Side-chain substitutions in a minibinder against a C_GCAxxG_C_C family protein

The site on this C_GCAxxG_C_C family protein from Bacillota posed a mixed chemical problem. Much of it consisted of glycine-rich loops, which offer backbone but little side chain to grip, with greasy methionines and a leucine scattered among charged lysines and glutamates. A binder had to cover the nonpolar patches while satisfying the polar groups beside them.

Target sequence: MNRDQKAIRYKQSGCNCCQAVLCAFADQLDIDETILKQLGAAFGMGMGGMEGNCGALIAAQMILGMKEYQGYPINAQSREILEAFKDACGAITCKDLKGLETGEMLCSCNDCIRQAVALVDGQDD

Starting binder, 64 residues: NNMTFKEFLEYMKPLHQKALEKYKKGEKIEVTRKELNDHIVYAMQEDSVESRRLVHFLIKEFFQ

Structure prediction before any mutation:
């Protein structure tokens, strides 16, 4: 099963987008999914009010940290993931992605998840 | 809650639809913290602009 398919499976089981993306990488990270679910638990629905950033993007940045941090800040690398997500999905906040003002959804939850997974996997190129 | 997530979604579907109809009519909707959370969880699966607008409204009303 592809990693994006794993993430969507977790989402369909009741995980929020952050938990779903984190758990899809549990094997690669060698981290218990219970811990990943706890880490991501508060980052659903744009941090609870839709004004926060997409939980899938947050998870991608968390995974970047777990893979790349060696004791020195990774802010530029993190920003690259954020900009790539914005280019692919059209925005970074839950409000904007879901079209609260315009009535036009820019990116579905599943597509945001797919893009977040692809961005993490693309770092391994 | 001992309900499976699939059973939860079936339980919430008519409740969420009823709240959406009230929202469209401009009627007041009062929810407990649990009801608010349940609507949010359901909306994350529904993936529609109207469902998200309802939830955003409920969040704003609850924390007003």

All structures and effects described here were computed, with a predicted interface rather than an assay deciding each outcome.

In the starting model, F5 on the binder's first helix lay against target Q12, S13 and G14. The second helix met target K11 and M45, the following loop reached K98 and C109, and the third helix ran along G49, M50 and L100. Each variant was compared with the parent sequence, meaning the best design up to that point.

S48M was predicted to leave binding about the same. Serine and methionine alike only grazed target M105 from the binder's loop, so the larger side chain found little to cover. Binder D47 lost its salt bridge to target K98 and its packing against C109, while binder R53 gained a backbone partner in target E101. The parent sequence stood.

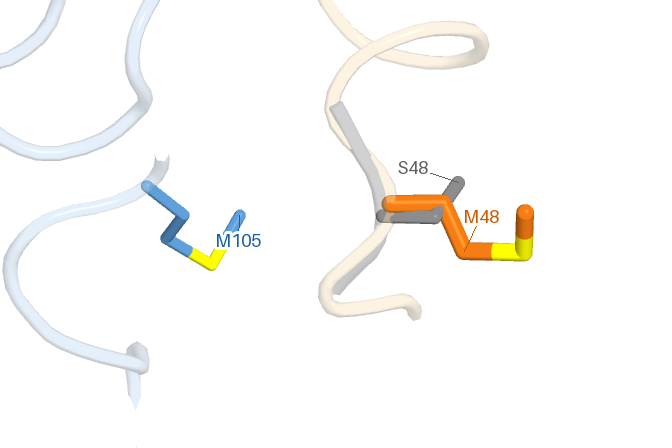
S48M beside target M105, with the old side chain in gray, the new one in orange and target residues in blue. These views use one predicted model apiece and draw its polar contacts as dashes; the text goes by what most predictions agree on, which may be fewer bonds.

D47A was predicted to diminish binding. This loop aspartate had paired with target K98, hydrogen-bonded to the backbone of C109 and nestled against M105, S108 and C109. Alanine has no side-chain group for either polar interaction, which may explain why the variant could not be placed with confidence. It was dropped.

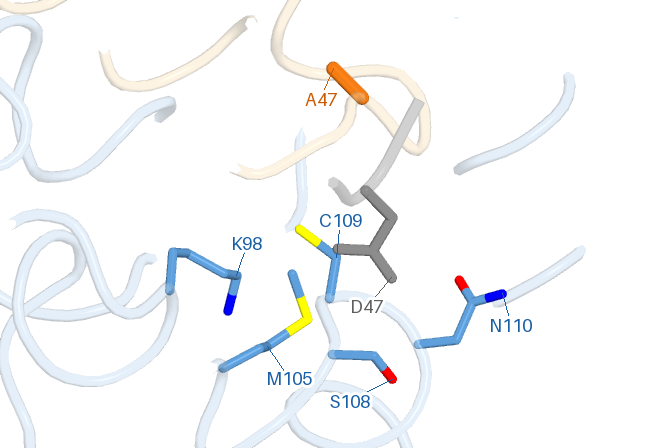
D47A with target K98, M105, S108, C109 and N110.

For M44H/D47A/R53K, the prediction was diminished binding, with no reliable placement. The variant altered binder M44, which touched target K11, N16, G44 and M45, and binder R53, which bonded to the backbone of target L100. Since D47A had already been unfavorable alone, little could be learned about its companions, and none was kept.

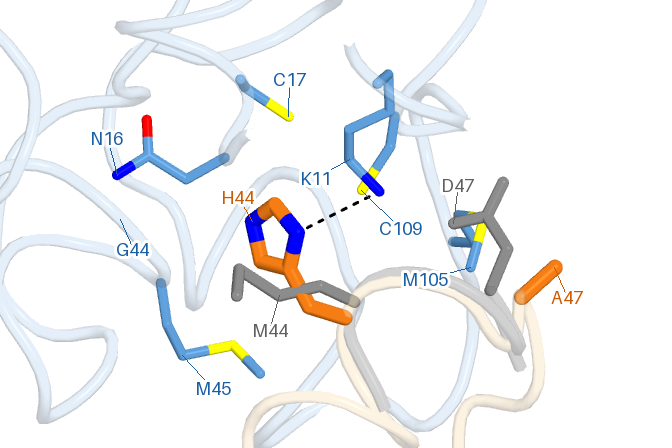
M44H and D47A with target K11, N16, C17, G44, M45, M105 and C109.

M44S was predicted to boost binding and entered the parent sequence. On the second helix, serine preserved the backbone hydrogen bond to target K11 but gave up methionine's packing against N16, G44 and M45. Binder D47 also lost its salt bridge and its packing against target C109. These losses did not explain the gain, though a small polar residue may have fitted more easily here.

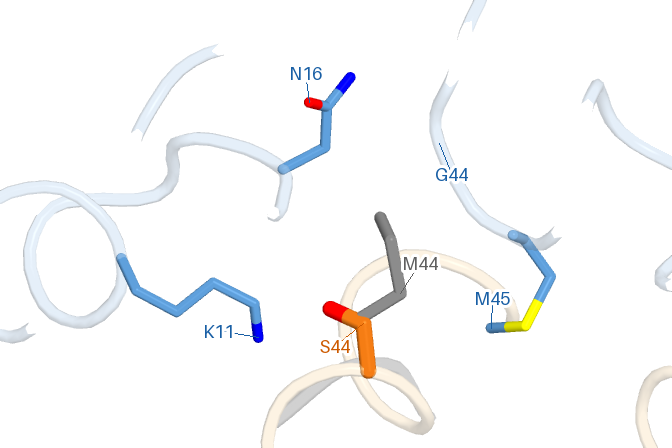
M44S with target K11, N16, G44 and M45.

F5Y/Q45M/R53K was predicted to diminish binding sharply and was discarded. It added a hydroxyl to the ring facing target Q12 to G14, removed the amide bonded to the backbone of target K11, and replaced the arginine at target L100. Without a trustworthy model of the complex, blame could not be assigned.

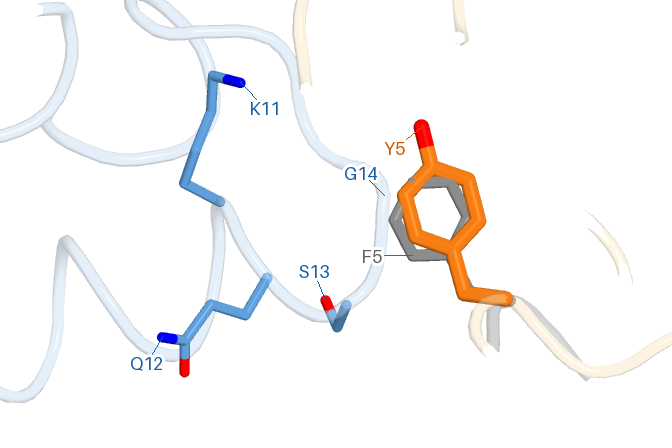
F5Y with target K11, Q12, S13 and G14.

H56Y brought a predicted boost in binding. In the parent, this third-helix histidine lay against target L100 alone. Tyrosine also reached M50 and E51 and hydrogen-bonded to E51, while binder K60 gained a salt bridge to the same glutamate and binder D47 lost touch with target S108. A larger ring with a polar tip plausibly suited a greasy patch with a charged edge. Y56 was carried forward.

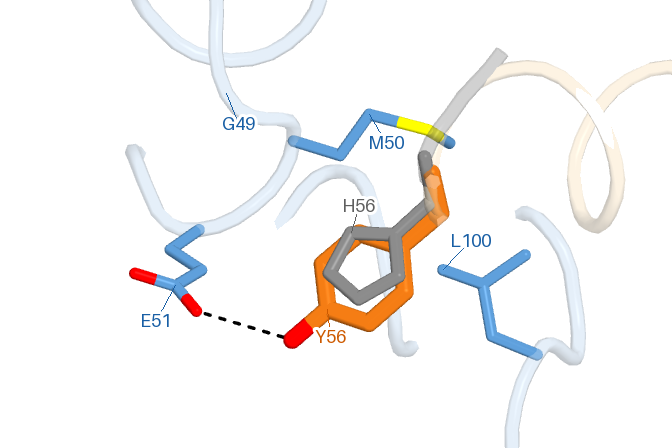
H56Y with target G49, M50, E51 and L100.

With I59V, predicted binding received a boost, and valine joined the parent sequence. Both side chains rested against target G49 from the third helix, valine with one carbon fewer. Binder Y56 lost its contacts with target E51 in this model, so the contacts offered no clear reason for the improvement.

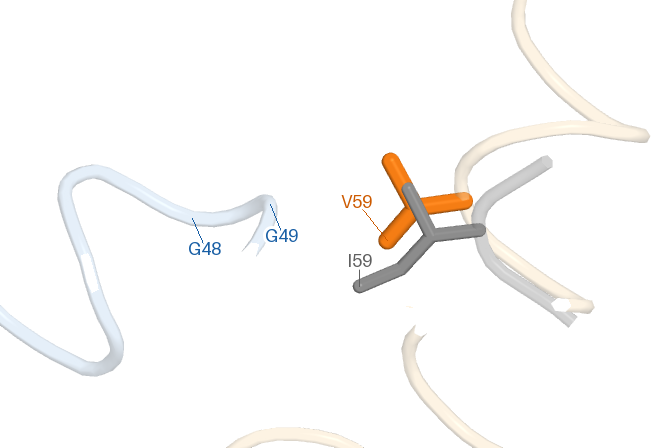
I59V with target G48 and G49.

F5Y/R53W/V59E was predicted to diminish binding greatly. Y5 and W53 kept their predecessors' contacts, while E59 shifted toward target G48 and hydrogen-bonded to the backbone of G49. Elsewhere, the salt bridge between binder K60 and target E51 disappeared, as did the bond from binder Q45 to target K11. An added negative charge near target E51 may have been costly, but no substitution was isolated. The parent was unchanged.

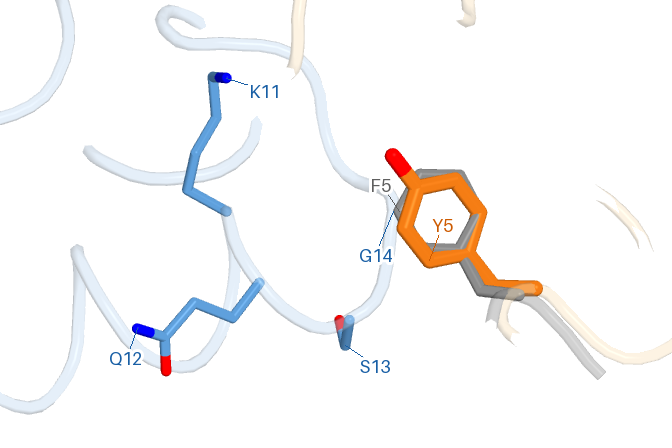
F5Y with target K11, Q12, S13 and G14.

K18E/I40V/R52H was predicted to boost binding, and all three substitutions were carried forward. Binder position 18 made no lasting target contact in either form, and V40 touched target M45 as isoleucine had. On the third helix, H52 kept arginine's packing against target M45, M50 and K98 without holding a full positive charge beside that lysine. Binder D47 regained its salt bridge to K98, and binder S44 added a hydrogen bond to target K11. Relief of charge repulsion was a reasonable inference, although the credit belonged to the set.

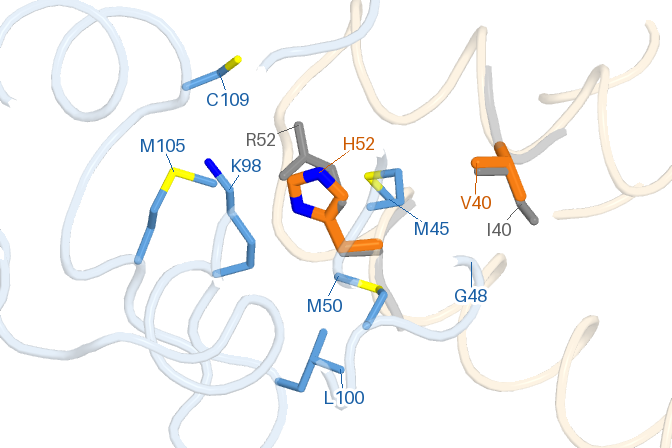
R52H and I40V with target M45, G48, M50, K98, L100, M105 and C109.

Under S44K/V49G/Y56E, predicted binding diminished steeply, and the complex could not be modelled confidently. The variant put a lysine beside target K11, removed the side chain touching target G103, and traded a ring for a carboxylate beside target E51. Either pairing of like charges could have hurt, as could a helix-loosening glycine. All were set aside.

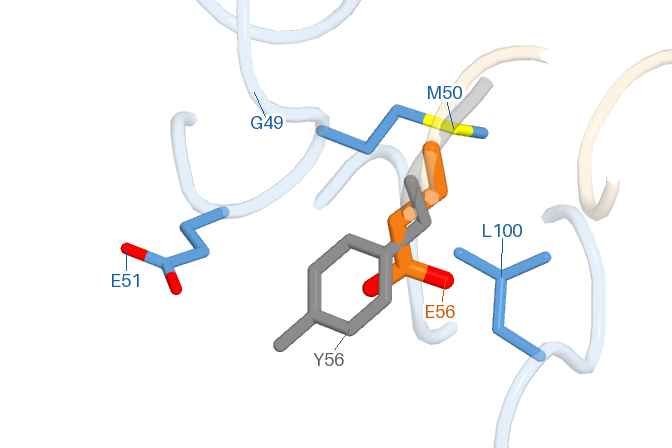
Y56E with target G49, M50, E51 and L100.

A43F/Q45D/R53L was predicted to diminish binding severely and was not adopted. Binder A43 and Q45 had only brushed the target, at M45 and at K11 and Q12 respectively, whereas R53 had bonded to the backbone of target L100. Leucine's side chain cannot donate a hydrogen bond, and phenylalanine may have crowded the interface, but the uncertain placement left the cause open.

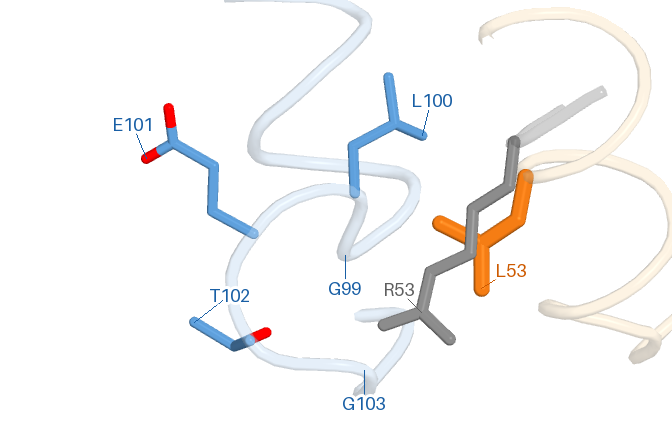
R53L with target G99, L100, E101, T102 and G103.

D47A, now made in the current parent sequence, was predicted to diminish binding by a large margin. Alanine merely skimmed target M105, having lost the salt bridge to K98 and both the hydrogen bond and packing at C109. A new contact between binder V49 and target M105 did not compensate. Aspartate stayed, apparently serving as a polar anchor.

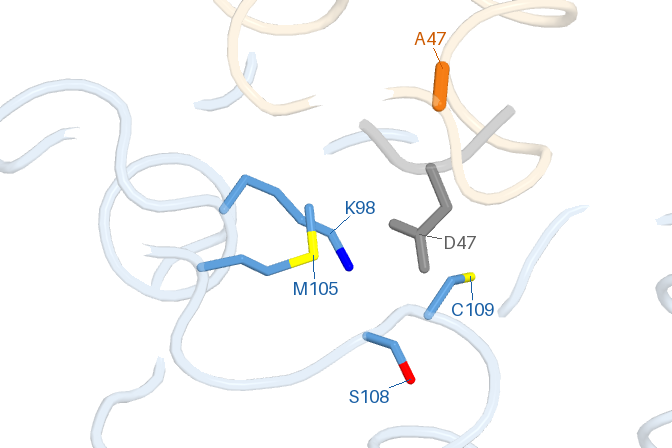
D47A with target K98, M105, S108 and C109.

V49L made little difference to predicted binding. At the start of the third helix, leucine leaned against target G103 just as valine had, and its extra carbon found no new partner. Valine was retained.

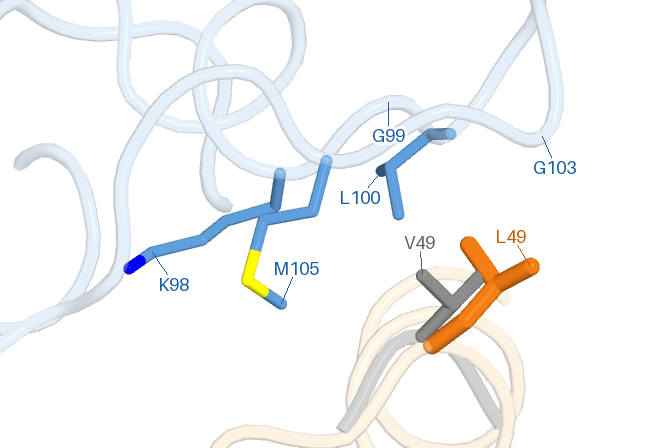
V49L with target K98, G99, L100, G103 and M105.

K60R left predicted binding essentially level. The third-helix lysine had formed a salt bridge with target E51, which arginine only just reached. This suggested that the particular pairing contributed little, or that a nearby positive charge sufficed. The parent kept lysine.

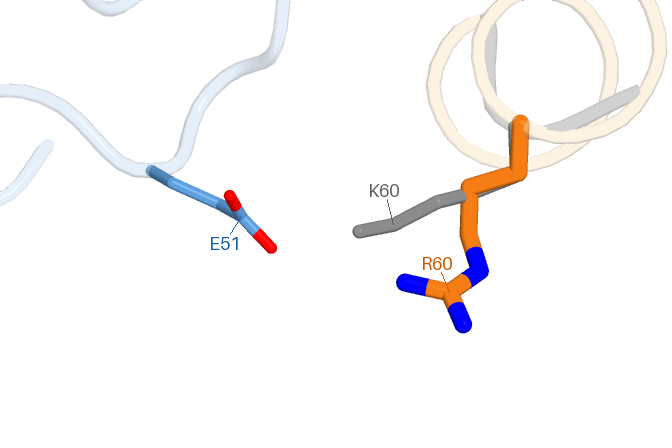
K60R with target E51.

A43I/D47M/V49Y was predicted to diminish binding heavily and was rejected. It added bulk near target M45 and G103 and replaced the loop's carboxylate with a nonpolar chain. No dependable complex emerged. Losing aspartate was a likely contributor, given the D47A results, though the other substitutions may have shared responsibility.

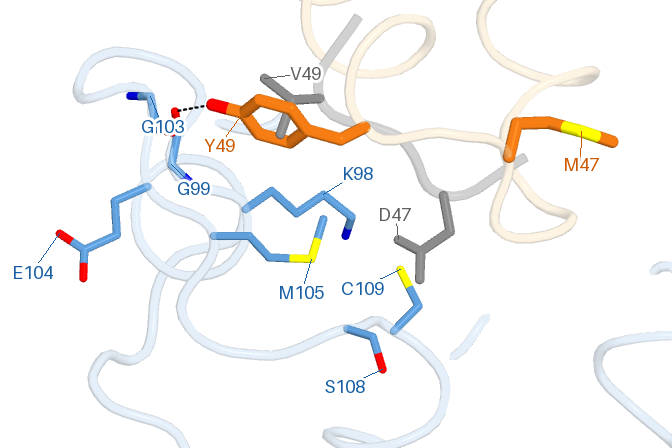
V49Y and D47M with target K98, G99, G103, E104, M105, S108 and C109.

D47E was predicted to diminish binding. Glutamate kept the charge, the hydrogen bond to the backbone of target C109 and the packing there, but lost the salt bridge to K98 and contact with M105. Binder S44 also slipped away from target M45. One extra methylene seemed to position the carboxylate less well, so aspartate remained.

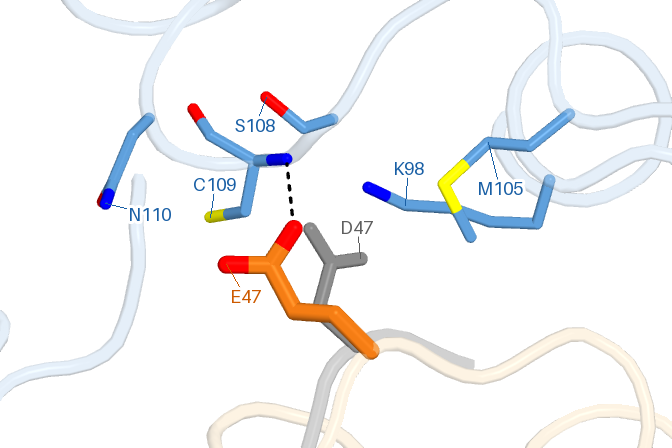
D47E with target K98, M105, S108, C109 and N110.

The best design combined K18E/I40V/M44S/R52H/H56Y/I59V. It had a confidently modelled interface and was predicted to bind far better than the starting binder.

Final sequence: NNMTFKEFLEYMKPLHQEALEKYKKGEKIEVTRKELNDHVVYASQEDSVESHRLVYFLVKEFFQ

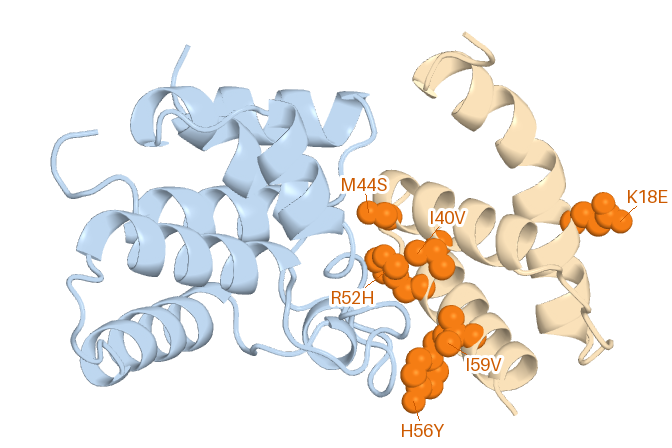
The final complex, with the target in pale blue, the binder in pale orange and side chains that differ from the start as orange spheres.

The predictions favored aspartate at binder position 47, reaching both target K98 and the backbone of C109, where charge alone was not enough. They also favored a small polar serine at 44 beside target K11, tyrosine at 56 across target M50, E51 and L100, and a compact valine at 59 against target G49. V40 and H52 covered target M45, with support only as part of a combination. Binder F5 against target Q12 to G14 and binder R53 at target L100 completed the interface, though neither was changed alone. Positions 48, 49 and 60 tolerated the single substitutions tried, without benefit. The models argued against removing or lengthening the aspartate side chain and, more tentatively, against placing like charges beside target K11, E51 or K98.